Client: My target is an SH3 domain-containing protein from Roseibium, possibly just one domain of it: MIWSFSKRFGVGIGMAAIAALPLHAQLLTVPVMEHATEDWDTCGQGQVYGLKSDGDGFLAVRTGPGSQFDKIDEVYNNDKVFLFDQHGDWFGVLYGVQEIDCGPINGSKPAVRPGAKAGWVHRDWVRVIAG

My starting design is a 73-residue minibinder: QPEEFRRYRRLFEKIVEETYRELEEAGLAKNIIFVRVFLREYLEEYGIEDEEMVEYLFQLYKRLYKEREKKKQ

The two are predicted to dock like this:
């Protein structure tokens, strides 16, 4: 059935067939790094907090640690973010998942986890979740 | 050690010890990012915004951490 075939291709082919996924492989200008120190945990859980309900209601996710970097996504109050990096007033985070493995790792490298997105958010709207 | 860091030695020891105490109470004393976040915030309370100093304090913290965990044994 052409409709069923289009549906399947919409999921699989629309991404793979053409110009090589220029799409959603947008790279960060400044990578979010996962830092290695012995057997120490490499990340910590944060939560987006303090965004006004009658305002924009989102926290911009950017390609680098500063307001001069392009916005690539939005996160919202109560969203989980996993802190891997920090530069100035910006946390480098992984997000879009409910759980994440915080190492340890054997050498510092860009933070990558299955299903997670990466980006930079301003620390003023992120609170640390202690265990 | 750089000469400017010697003036701050007592302050650095205080910051590292307090960071350890707070994070140890929360079970986070062996968490790289939270240790660095707390060290940076403490330095900022004293008007210091210097990433080299944060890194220096992180090395001091690692030594203190090993010392304190050894005493627990």

How does it sit?

Consultant: Every structure and effect on binding discussed here comes from computational prediction, not measurement. The binder mainly uses helix 2, the loop before it and helix 3. Its Lys30 and Ile32 form backbone hydrogen bonds with target Asp41, and Ile32 nestles among target His35, Ala36, Thr37, Trp40 and Thr42. Binder Ile33 lies against target Cys43 and the strand from Leu83 to Asp85, Phe34 against target Gly44 and Val128, and Val37 against target Phe91. From helix 3, Phe58, Tyr61, Lys62 and Tyr65 gather around the target's loop residue Trp40.

Client: Take the best design so far as the reference. Is binding lower or higher after A26M, E49K and Y65N?

Consultant: Higher, by prediction, so this variant becomes the reference. In binder helix 1, Met26 rests on target Ala130, which alanine only grazed. Binder Asn65 keeps tyrosine's contact with target Trp40, and loop position 49 has no steady partner either way. The longer methionine may add useful packing, but no substitution can be credited alone.

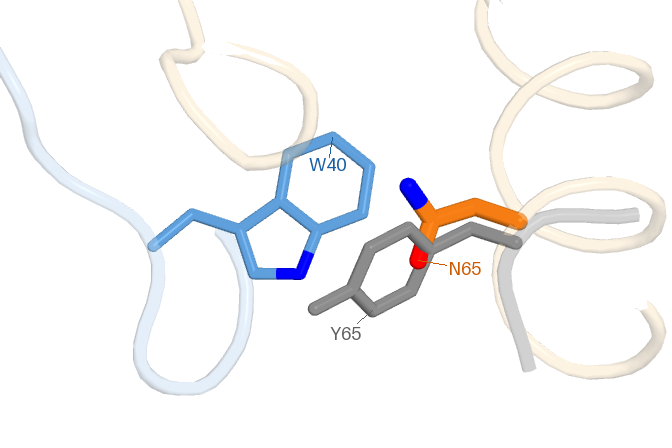
Y65N beside target Trp40, with the old side chain gray, the new one orange and target residues blue. Each close-up shows one of several predicted models, with close polar atoms joined by dashes; the discussion ignores those that don't recur across predictions.

Client: Give a verdict on K30Y, V35F and K62L: tighter, looser or the same?

Consultant: Much looser in the prediction, with no reliable placement of the binder. In the reference, binder Lys30 and Lys62 both lie against target Trp40, which Val35 just brushes. Two new rings might crowd that loop, but without a pose this is conjecture.

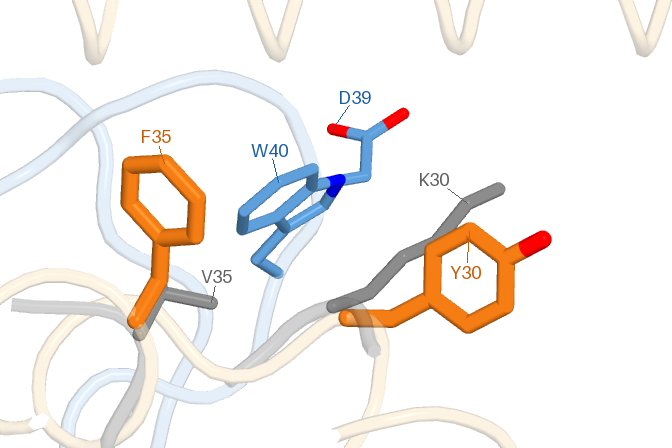
K30Y and V35F near target Asp39 and Trp40.

Client: Tell me whether F58M with N65Y affects binding.

Consultant: It seems to: predicted binding weakens sharply. In helix 3, Met58 loses phenylalanine's contacts with target Thr37 and Trp40, while the restored Tyr65 still touches that tryptophan. Binder Ile32 also slips off target His35 and Ala36. The missing ring at 58 is a plausible cause, though the effects aren't separated.

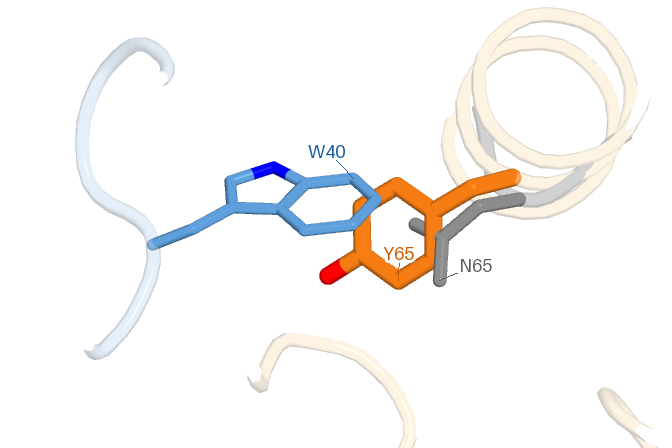
N65Y next to target Trp40.

Client: Are I33L and V37F expected to increase affinity?

Consultant: No; a large decrease is expected. Binder Leu33 keeps target Leu83 and Asp85 but loses Cys43 and Phe84, while binder Phe37 meets target Phe91 as valine did. Binder Arg40 also loses its hold on target Gly88. Altered branching and extra bulk may change how helix 2 seats on the strands.

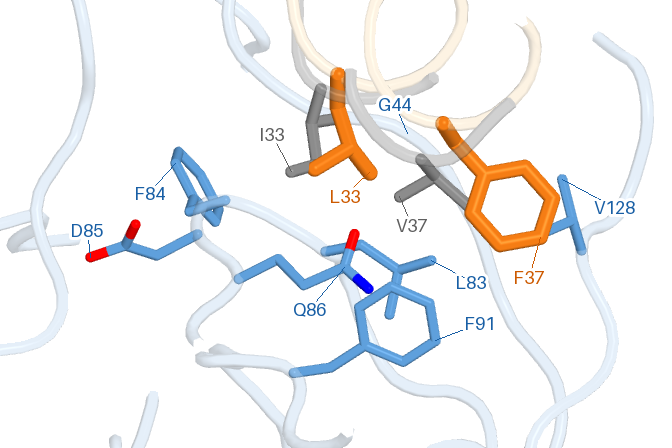
I33L and V37F among target Leu83, Phe84, Asp85 and Phe91.

Client: Would the I33V, E51R, F58Y variant bind less well than the reference?

Consultant: Yes, less well, as modelled. The shorter Val33 no longer reaches target Asp85, and Arg51 gives up glutamate's hydrogen bond to the backbone of target Gly88. Binder Tyr58 stays on target Trp40 and hydrogen-bonds to target Thr37, apparently without making up for the losses.

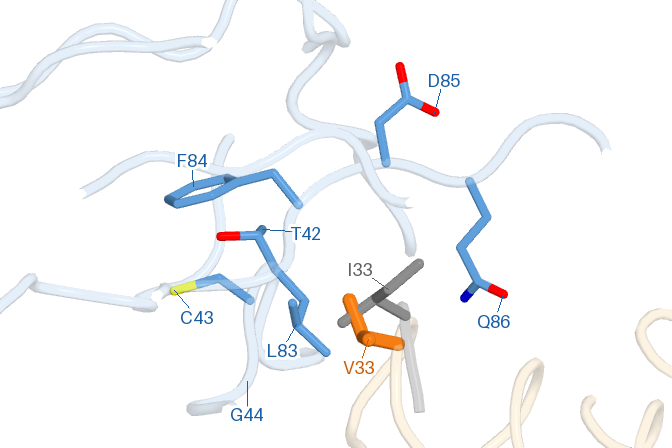
I33V with target Cys43, Leu83, Phe84 and Asp85.

Client: What would you expect from M26F, L28Q and I32V?

Consultant: Expect roughly unchanged binding, so the reference stays. Binder Phe26 takes over methionine's contact with target Ala130, while Gln28 loses leucine's. Binder Val32 touches less than isoleucine, but keeps target Thr37, Trp40 and the backbone bond to Asp41. Those may be the contacts that matter, or new ones, such as binder Phe38 on target Val128, may compensate.

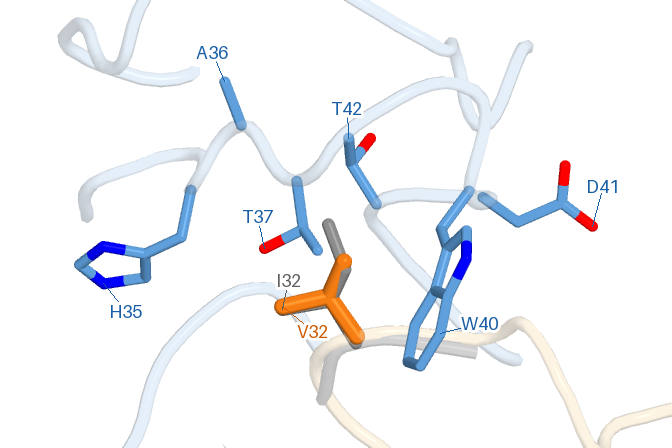
I32V amid target His35, Ala36, Thr37, Trp40, Asp41 and Thr42.

Client: Is binding lower or higher after I33Y and K62R?

Consultant: Far lower, the prediction says, and no trustworthy pose emerges. Binder Ile33 sits against target Cys43 and the Leu83 strand, where a tyrosine ring may not fit. Replacing binder Lys62, which lies on target Thr37 and Trp40, could also contribute.

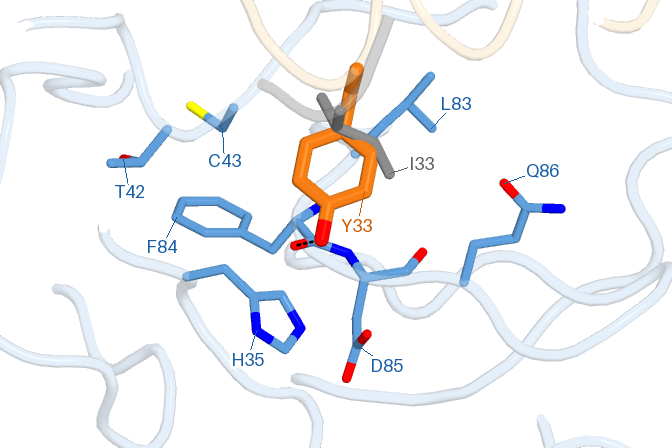
I33Y near target Cys43, Leu83, Phe84 and Asp85.

Client: Your verdict on V37I, R40W and E67K: tighter, looser or the same?

Consultant: Tighter, as predicted, and this becomes the reference. Binder Ile37 keeps valine's contact with target Phe91. Binder Arg40 paired with target Asp89 but sat near the positive target Arg123; the new tryptophan lies against that arginine and still touches target Gln86 and Gly88. Exchanging charge repulsion for a broad ring plausibly helps, though it isn't isolated. Binder Lys49 now pairs with target Asp89, and Lys67 makes no lasting contact.

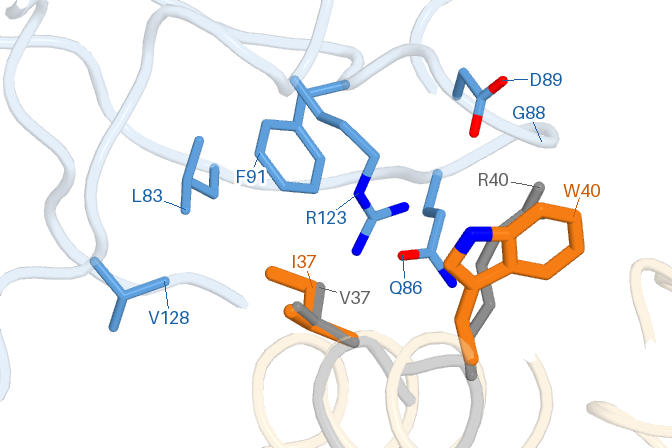
R40W and V37I with target Gln86, Gly88, Asp89, Phe91 and Arg123.

Client: Tell me whether E4R and V54H affect binding.

Consultant: They seem to: computed binding improves, and both are carried forward. In helix 3, His54 settles against target Gln86, which valine hardly reached. Binder Trp40 gains a hydrogen bond to the backbone of target Gly88, and binder Phe34 picks up target Ala130 as Met26 lets go. Binder position 4 has no steady contact before or after, so histidine is the likelier contributor.

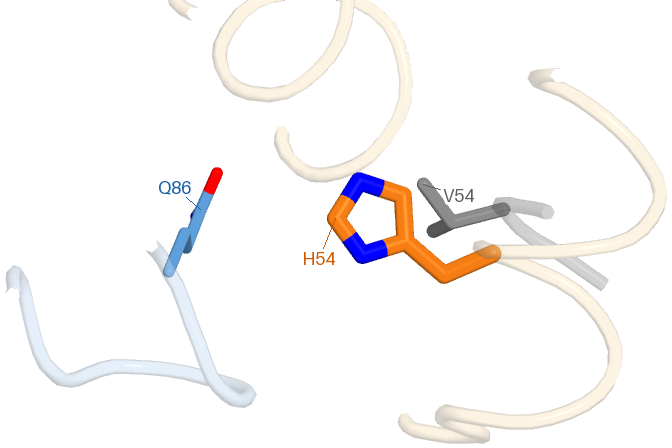
V54H beside target Gln86.

Client: Should K30M, I32L and F58W increase affinity?

Consultant: No; a decrease is expected. Binder Met30 keeps the backbone bond to target Asp41 but, being neutral, loses lysine's salt bridge with target Asp39. Binder Leu32 drops target Thr42, and Trp58 touches target His35 where phenylalanine touched target Trp40. Together these suggest a poorer grip on that loop.

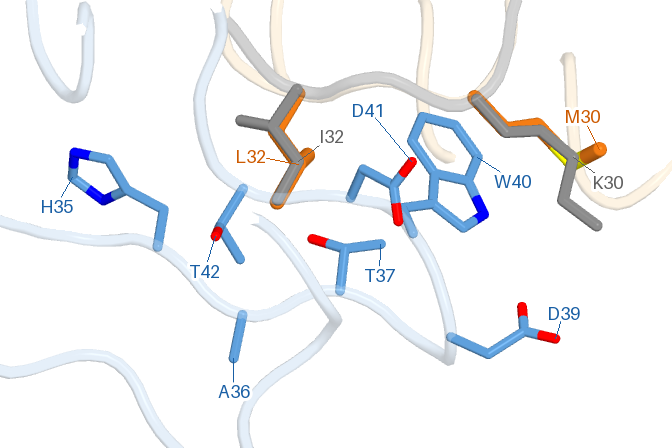
I32L and K30M near target His35, Asp39, Trp40, Asp41 and Thr42.

Client: Would the N31Q, I33F, K62Q variant bind less well than the reference?

Consultant: Yes, far less well by prediction, with no dependable bound arrangement. In the reference, binder Asn31 hydrogen-bonds to the backbone of target Cys43, Ile33 touches that same cysteine, and Lys62 rests on target Thr37 and Trp40. A longer amide or a bulky ring could spoil this fit, but the cause is unresolved.

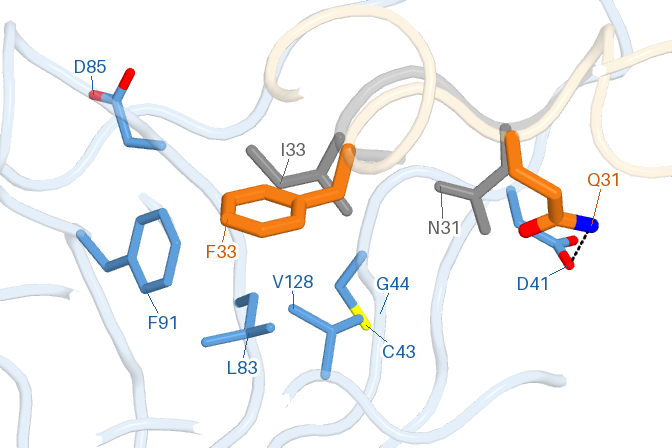
I33F and N31Q with target Asp41, Cys43, Leu83 and Asp85.

Client: What would you expect if F34V, I37W and F58S were applied?

Consultant: Expect much weaker binding; the binder can't be placed with confidence. Its Phe34 covered target Gly44 and Val128 through Ala130, and its Phe58 met target Trp40. Removing both rings probably sacrifices nonpolar packing, while tryptophan may be too large for isoleucine's place on target Phe91 and Val128.

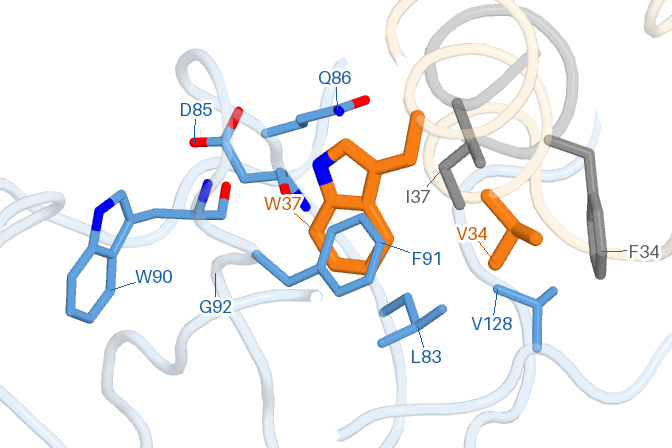
I37W and F34V, laid onto the reference's pose, near target Leu83, Gln86, Phe91 and Val128.

Client: Is binding lower or higher with K30W, I32W and I37Q?

Consultant: Much lower, as modelled. Binder Trp30 loses both the salt bridge to target Asp39 and the backbone bond to target Asp41. Binder Trp32 reaches target Asp85 but leaves Ala36, Trp40 and Thr42, and the polar Gln37 loses target Val128. The large rings seem a poor match for this loop, though glutamine may share the blame.

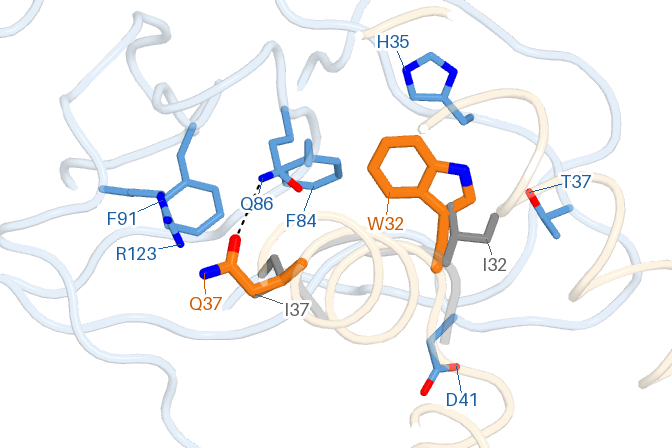
I32W and I37Q among target His35, Thr37, Asp41, Gln86 and Phe91.

Client: And K30L, I32E and I37F: tighter, looser or the same?

Consultant: Far looser is the prediction. Binder Leu30 cannot pair with target Asp39. Binder Glu32 hydrogen-bonds to target Thr37 but loses target Ala36 and Trp40, and its charge probably suits this acidic loop badly. Binder Phe37 keeps isoleucine's partners, yet His54 comes off target Gln86, perhaps because the ring needs more room.

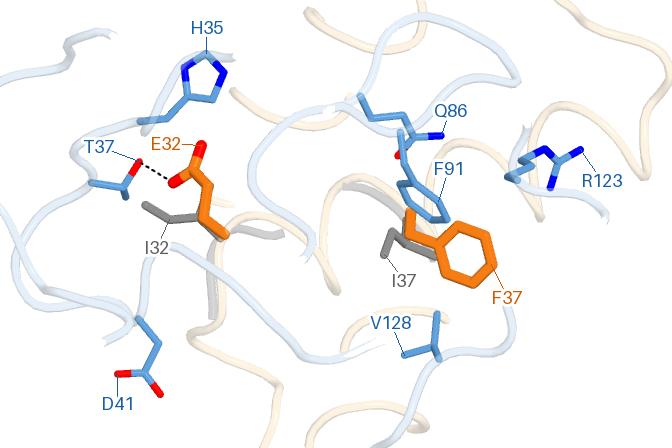
I32E and I37F with target His35, Thr37, Gln86, Phe91 and Val128.

Client: Tell me whether I37L with E41Q changes binding.

Consultant: It appears to: predicted binding weakens greatly. Binder Leu37 still touches target Phe91 and Val128 but loses the backbone hydrogen bond to target Gln86, and binder His54 leaves that glutamine too. Neutral Gln41 in helix 2 forfeits the salt bridge with target Arg123. Either shape or charge could account for the drop.

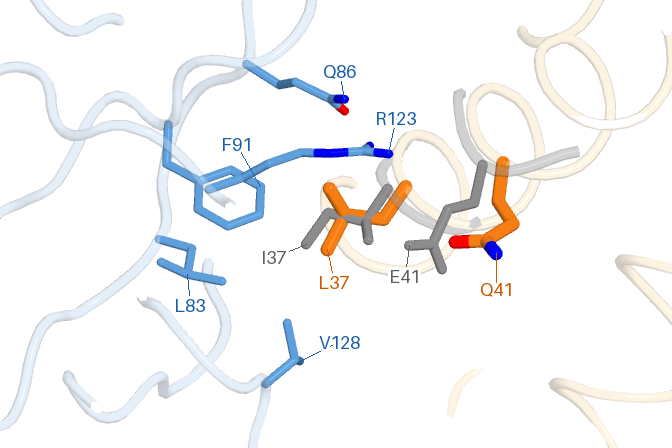
I37L and E41Q near target Gln86, Phe91, Arg123 and Val128.

Client: Are K30R, I33T and R36Q expected to raise affinity?

Consultant: No; a steep fall is expected, and the pose is uncertain. In the reference, binder Lys30 pairs with target Asp39, and binder Arg36 hydrogen-bonds to the backbone of target Gln86. Threonine at binder position 33 is branched like isoleucine but smaller and polar, so it may pack poorly on target Leu83 and Phe84, though there are no new contacts to confirm that.

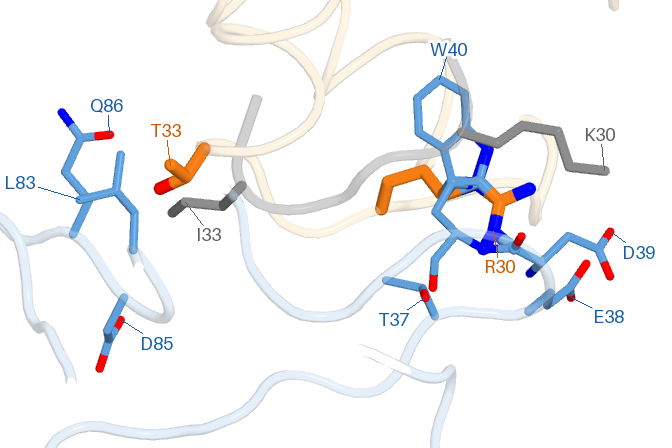
I33T and K30R with target Asp39, Trp40, Leu83 and Asp85.

Client: Which design comes out best overall?

Consultant: The one carrying E4R, A26M, V37I, R40W, E49K, V54H, Y65N and E67K. It is predicted to bind far better than the start, with a confidently modelled interface: QPERFRRYRRLFEKIVEETYRELEEMGLAKNIIFVRIFLWEYLEEYGIKDEEMHEYLFQLYKRLNKKREKKKQ

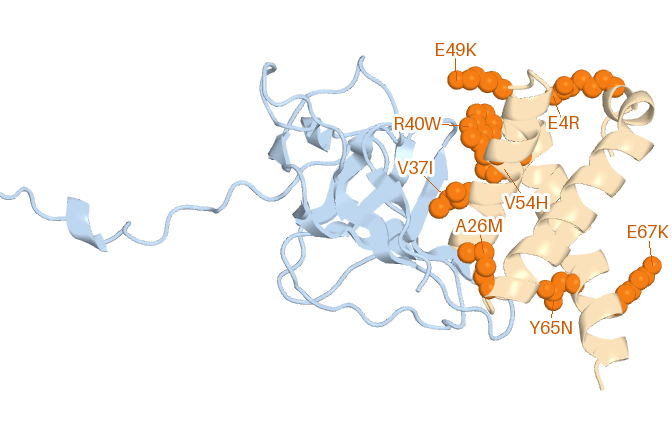
The final complex, with the target pale blue, the binder pale orange and side chains that differ from the start as orange spheres.

Client: So what does this target want from a binder?

Consultant: The predictions favor a closely fitted nonpolar core on helix 2: Ile32 against the target's Trp40 loop, with valine apparently tolerated, then Ile33, Phe34 and Ile37 over the strands bearing target Leu83, Phe91 and Val128. They also favor binder Phe58, Tyr61 and Lys62 around target Trp40, with Lys30 pairing with target Asp39 and the backbone bonds to target Asp41 intact.

Farther along, they favor binder Trp40 and the acidic Glu41 beside target Arg123, binder His54 on target Gln86, and binder Lys49 by target Asp89.

They disfavor replacing binder Ile33, Phe58, Lys30 or Lys62, putting a ring or negative charge at binder position 32, or putting a ring, leucine or glutamine at 37. Because the substitutions all come in groups, each preference is an inference.